Client: My target is the ribosomal processing cysteine protease Prp from Synergistota: MTEIRSFRRKGNICGLNVSGHTGYAEHGADIVCAAISTLVQTLETGLTEIIRIERVKSRIDEDRGSMSLFWDGPDDLRVRTLVDTVIEVLKSVEKSYPSYVKFMEVEVDENDQSSTVRS

The starting design is a 69-residue minibinder: QSPEERAALVLAEIAIDLSIRRLRRRPPKNPDIIAEIDRQMRAGARRGESTLELLYHYGHRYERYLAND

Modelled complex:
């Protein structure tokens, strides 16, 4: 199962983590895995090449099988629009393949609140 | 090859293209490694390797080459 976590701080999504494998195809091409990968790459391209925000960090943990993308900066409608769009499409992937994909929203604040899945 | 497998390969190649574009914008000391990473990722995708695994593995190798610059 692939777990996708979005991180929200003060109302804005500021990060995304993808971990694990979908397990959709035992051997050969996994279209669910490929779709998630393309969406994450699209998000990073939009942030770094189109909008060109300055503070974008990506990290890869090969041992755990995860990748993270975090961004920071002033409130920017272009960033919100891109991010919210990609997140909605990822939620649609979860809806289509719920046995292989789990989407979770994590609030990053002091209250230790659970994530909220946007419908 | 099934229609689903063809679609998965198209999506995998798009993800690889986007990843390679970023490497070319911030090339390592030896730029020949970019072409080798590109070949290896595409070969893995054609063998049906997981796109996420390809990105995890080759992203890690890229970071190692940057650290050695």
């Amino acid at each position: 199962m692939t777990e996708i976590r979005s991180f929200r701080r003060k109302g804005n999504i500021c990060g995304l983590n993808v971990s694990g494998h979908t397990g959709y195809a035992e051997h050969g091409a996994d279209i669910v895995c490929a779709a998630i990968s393309t969406l994450v790459q699209t998000l990073e391209t939009g942030l770094t090449e189109i909008i060109r925000i300055e503070r974008v960090k990506s990290r890869i943990d090969e041992d755990r099988g995860s990748m993270s993308l975090f961004w920071d900066g002033p409130d920017d409608l272009r960033v919100r629009t891109l991010v919210d769009t990609v997140i909605e499409v990822l939620k649609s992937v979860e809806k289509s393949y719920p046995s292989y994909v789990k989407f979770m929203e994590v609030e990053v604040d002091e209250n230790d609140q659970s994530s909220t899945v946007r419908s | 090859q099934s229609p689903e497998e063809r679609a998965a390969l198209v999506l995998a190649e798009i993800a690889i293209d986007l990843s390679i574009r970023r490497l070319r914008r911030r090339p390592p000391k030896n730029p020949d490694i970019i072409a080798e990473i590109d070949r290896q990722m595409r070969a893995g995708a054609r063998r049906g390797e997981s796109t996420l695994e390809l990105l995890y593995h080759y992203g890690h190798r890229y970071e190692r080459y940057l650290a050695n610059d």

How does it sit on the target?

Consultant: The structures and binding effects here are all computed predictions, not measurements. The binder's first helix lies along a target helix, with L11, A15 and L18 covering the stretch from target A34 to T45. Its third helix sets L52 against target V18 and C33, and Y56 against the target strand from G65 to M67.

Client: What does R22Q do? In helix 1, the arginine forms a salt bridge with target E44 and a hydrogen bond with Q41.

Consultant: The predicted effect is positive, and this mutant becomes the parent sequence. Glutamine still rests against target E44 and now hydrogen-bonds to T48 and E49, while binder S19 gains a backbone hydrogen bond to target Q41. These bonds may outweigh the lost salt bridge.

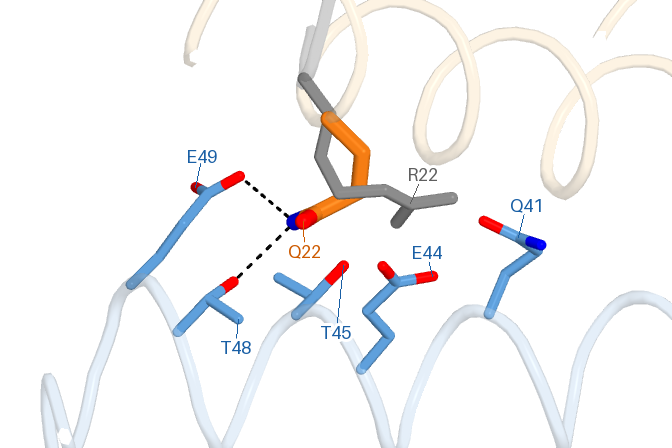
R22Q is shown with the old side chain gray, the new one orange, and target Q41, E44, T48 and E49 blue. Dashes in these pictures mark polar contacts in a single prediction; the description keeps to bonds found in a majority of the models.

Client: And R47S, in helix 2, where the arginine has no consistent target contact?

Consultant: It is predicted to impair binding, and no reliable pose emerges. The contacts don't explain this, though serine may weaken the helix.

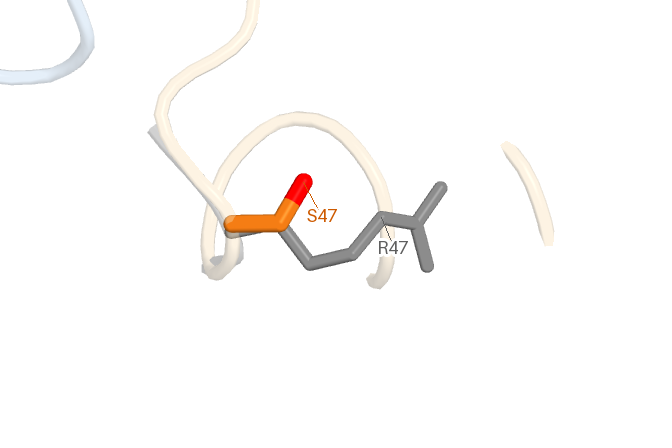
R47S has no target residue near enough to draw.

Client: Binder A8 rests against target A29 and I31. What about A8I?

Consultant: The predicted effect is negative, with the binder's placement uncertain. A branched side chain may be too bulky where helix 1 meets this target loop.

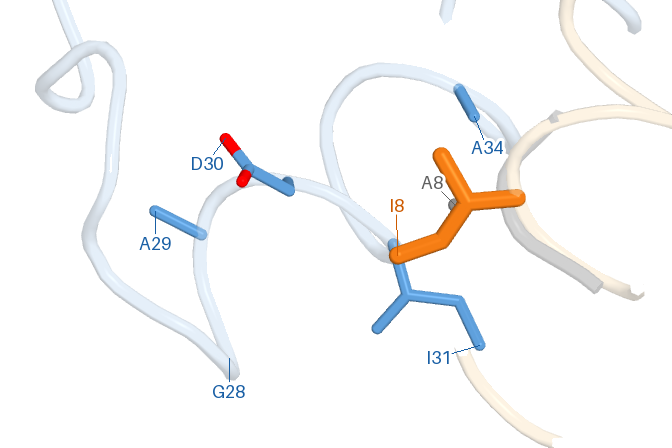
A8I appears beside target A29 and I31.

Client: L11I changes a helix 1 leucine that contacts target I31, A34 and A35, with a backbone hydrogen bond to T38. How does it fare?

Consultant: It is predicted to impair binding severely, leaving no dependable pose. Both side chains are hydrophobic and equal in size, so branching next to the backbone is the likely problem.

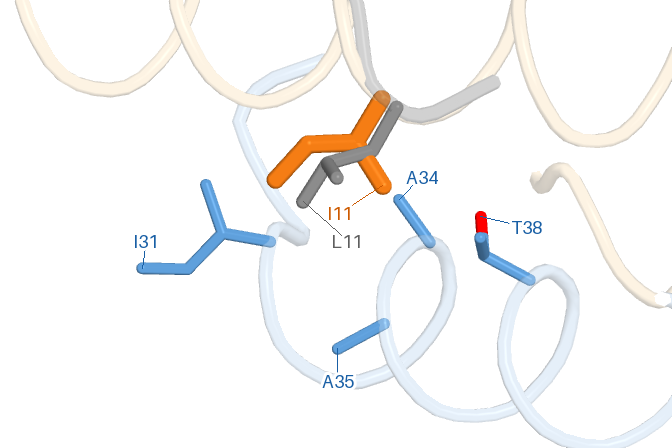
L11I is shown with target I31, A34, A35 and T38.

Client: What of S19L, where helix 1 makes that backbone hydrogen bond to target Q41?

Consultant: The predicted effect is strongly negative. The mutant cannot be placed reliably, perhaps because leucine needs more room than this spot offers.

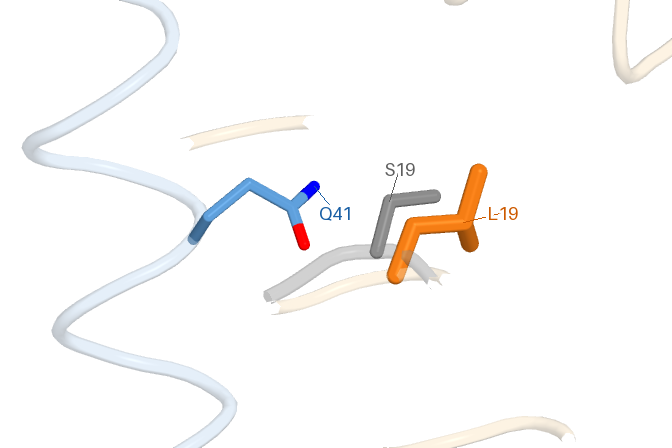
S19L is laid onto the parent's pose beside target Q41.

Client: In helix 3, H60 lies against target I60 and E62. What happens with H60A?

Consultant: It is predicted to improve binding greatly, and joins R22Q in the parent sequence. Alanine keeps contact with target E62, and binder R64 gains a salt bridge to that glutamate. Removing the ring plausibly lets the two charges meet.

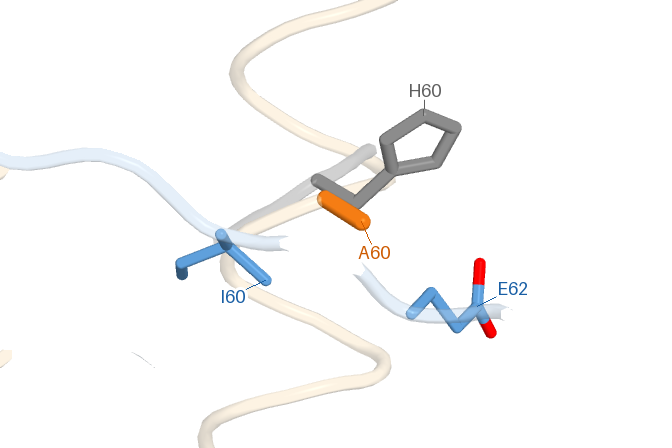
H60A appears with target I60 and E62.

Client: How about T51Y? That helix 3 threonine touches target S37.

Consultant: Its predicted effect is strongly negative, with no clear bound arrangement. An aromatic ring probably cannot fit so close to the target helix.

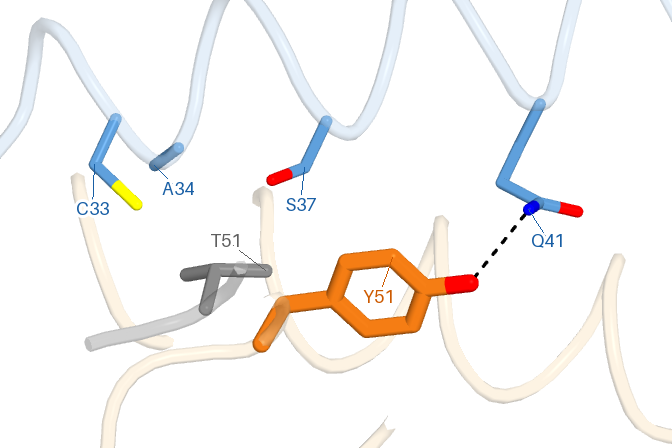
T51Y is shown near target A34, S37 and Q41.

Client: And L55I, at a helix 3 leucine that meets target S37 and M67?

Consultant: This substitution is predicted to impair binding. Isoleucine keeps target M67 but loses S37, suggesting that leucine's shape spans the site better.

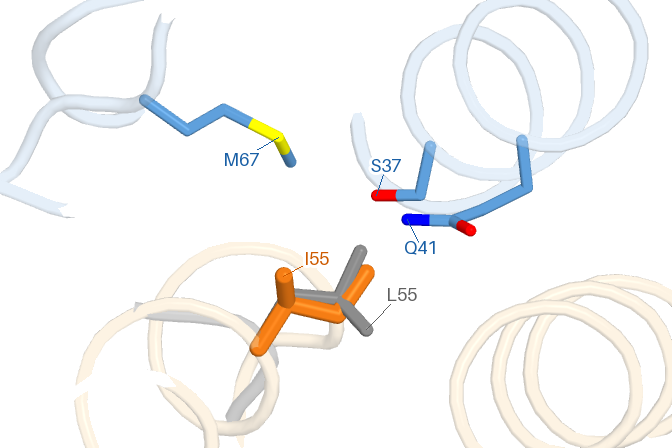
L55I appears with target S37, Q41 and M67.

Client: Back in helix 1, A15 nestles against target S37 and T38. What does A15T do?

Consultant: The predicted effect is strongly negative. Threonine touches target S37 and Q41 and hydrogen-bonds to T38, but binder L11 loses target A35, and binder S19 loses its bond to target Q41. The added bulk may shift the helix, costing more than the new bonds return.

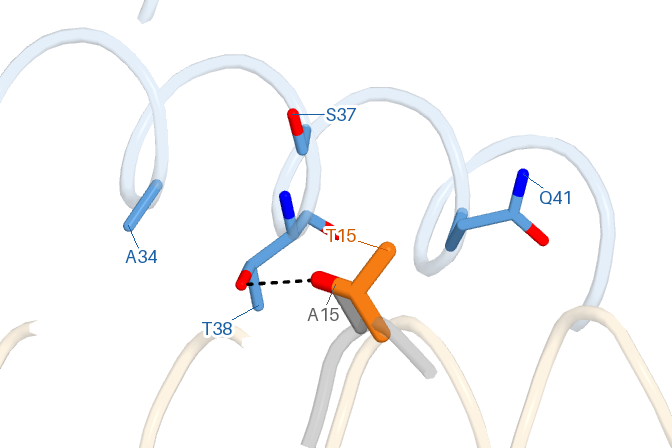
A15T is shown with target S37, T38 and Q41.

Client: Further along that helix, R25 leans on target T48. What about R25L?

Consultant: It is predicted to impair binding. Leucine only grazes target T48 and E49, and arginine's length and charge probably suit this polar edge better.

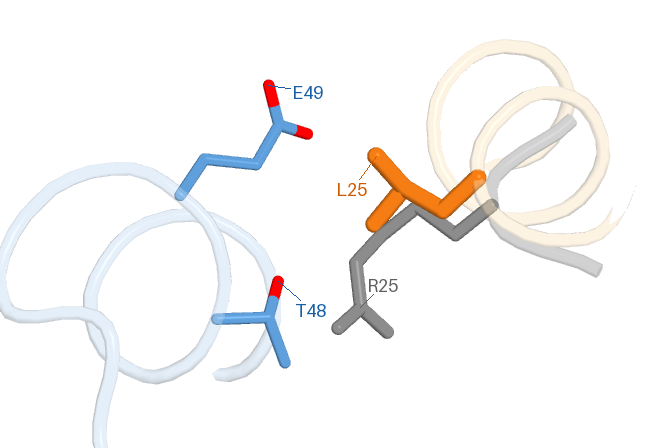
R25L appears beside target T48 and E49.

Client: Binder A60 now contacts target E62. How does A60K compare?

Consultant: The predicted effect is strongly negative, and the pose becomes uncertain. Lysine could in principle pair with the glutamate, but both it and histidine trail alanine, suggesting that small size matters more here.

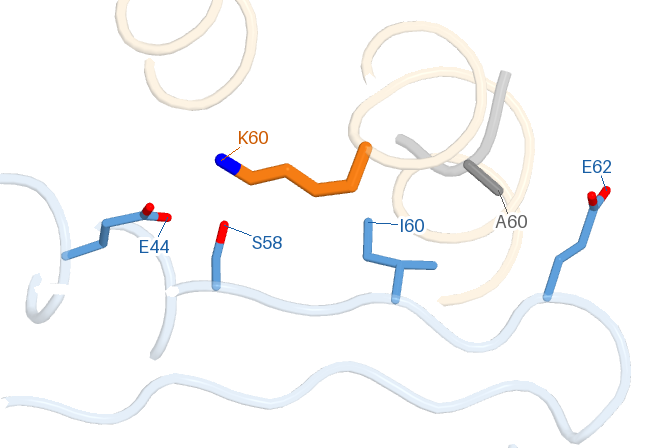
A60K is overlaid on the parent's pose near target I60 and E62.

Client: And A12M, where the helix 1 alanine just brushes target A34?

Consultant: It is predicted to impair binding sharply, with no trustworthy pose. Alanine's light contact may reflect a gap too narrow for methionine.

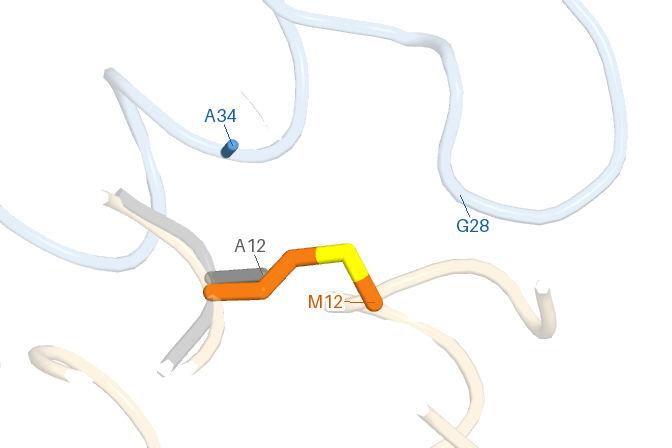
A12M is shown with target G28 and A34.

Client: G48, in a binder loop, skims target G28 and A29. What follows from G48N?

Consultant: The predicted effect is strongly negative. Asparagine makes faint contact with target H27, and binder E63 picks up target I60. Those changes don't explain the drop, though the loop may need glycine's backbone freedom.

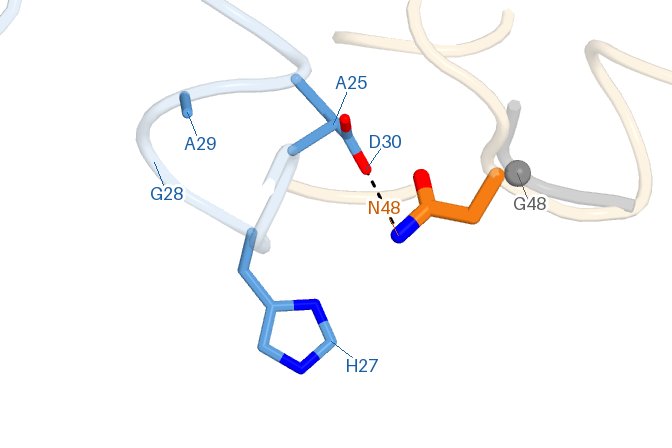
G48N appears near target H27, G28 and A29.

Client: What about L52V? This helix 3 leucine sits against target V18, C33 and S37, with a backbone hydrogen bond to S37.

Consultant: It is predicted to impair binding greatly, and the mutant finds no convincing placement. Valine is probably too short to fill this largely hydrophobic site.

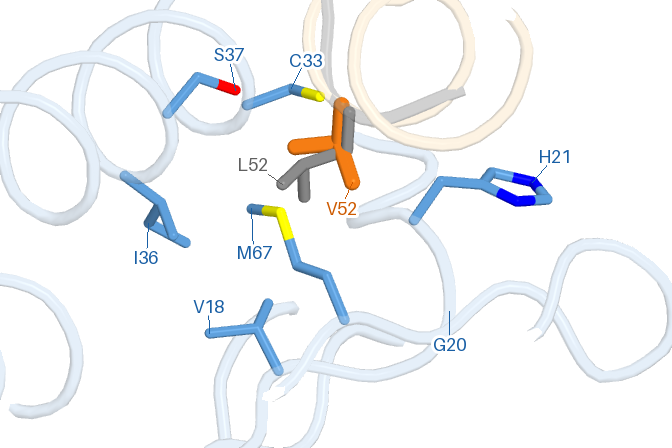
L52V is laid onto the parent's pose among target V18, C33 and S37.

Client: Binder Y56 covers target G65, S66 and M67, and hydrogen-bonds to the backbone of G20 and G65. What does Y56M do?

Consultant: It is predicted to improve binding, so it enters the parent sequence. Methionine gives up those hydrogen bonds but keeps the packing and adds target I60. Binder L55 also moves from target S37 and M67 to Q41. A flexible hydrophobic chain may fit these strands better than a rigid ring.

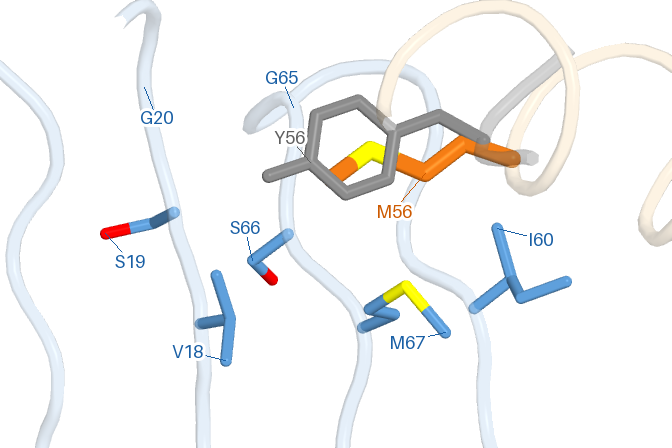
Y56M is shown with target G20, I60, G65, S66 and M67.

Client: With binder L55 now against target Q41, how does L55P fare?

Consultant: The predicted effect is strongly negative, without a reliable pose. Proline lacks the backbone hydrogen a helix needs, so it likely distorts helix 3.

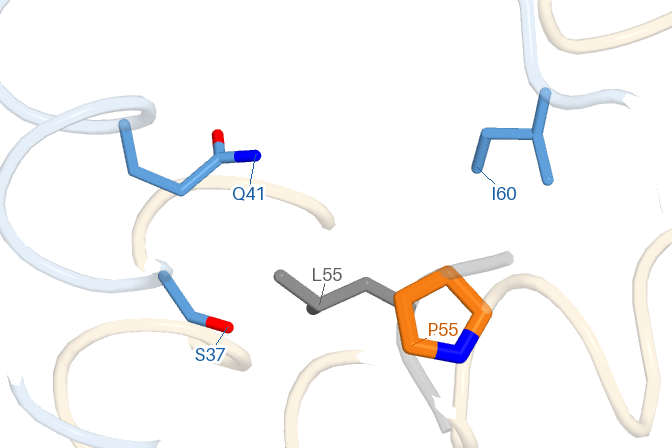
L55P appears with target S37, Q41 and I60.

Client: And L18P, where the helix 1 leucine lies on target Q41 and T45?

Consultant: It is predicted to impair binding severely, and its placement is unresolved. Proline probably kinks the helix while also removing leucine's packing.

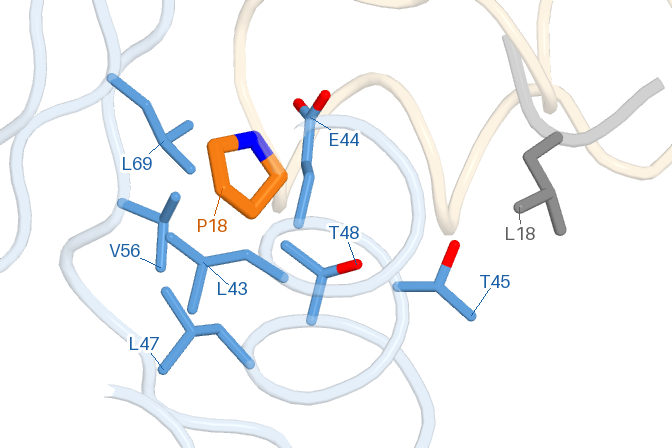
L18P is overlaid on the parent's pose, with target E44, T45 and T48 drawn.

Client: Which design comes out best overall?

Consultant: R22Q+H60A+Y56M, which has a confidently modelled interface and is predicted to bind far better than the start: QSPEERAALVLAEIAIDLSIRQLRRRPPKNPDIIAEIDRQMRAGARRGESTLELLMHYGARYERYLAND

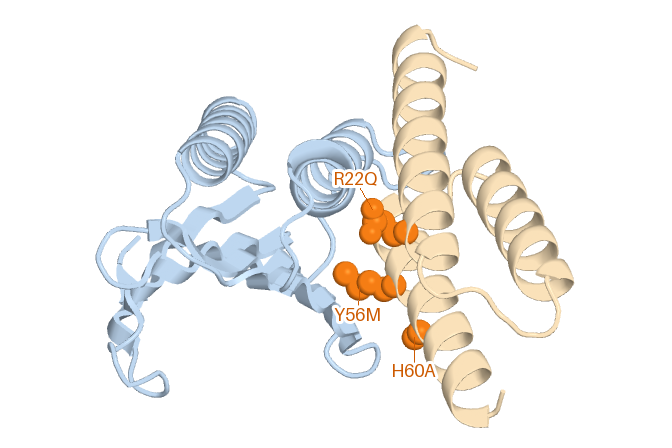
The whole complex shows the target in pale blue and the binder in pale orange, with R22Q, H60A and Y56M as orange spheres.

Client: So what does this target want from a binder?

Consultant: The predictions favor two closely fitting helices. Binder L11, L18, L52 and L55 carry much of the packing, with leucine preferred over isoleucine at 11 and 55 and over valine at 52. Flexible, hydrophobic methionine suits position 56, against the target's strands. Small residues are favored at binder A8, A12, A15, S19, T51 and A60, as is glycine at loop position 48.

Polar contacts complete the modelled interface. Binder Q22 hydrogen-bonds to target T48 and E49, with the long R25 alongside, and binder R21 and R64 form salt bridges with target E49 and E62 respectively.

The predictions argue against enlarging the small residues, even to offer a hydrogen bond or a complementary charge, and against proline in either contact helix. They also favor keeping binder R47, a reminder that a position without steady target contact is not necessarily free to change.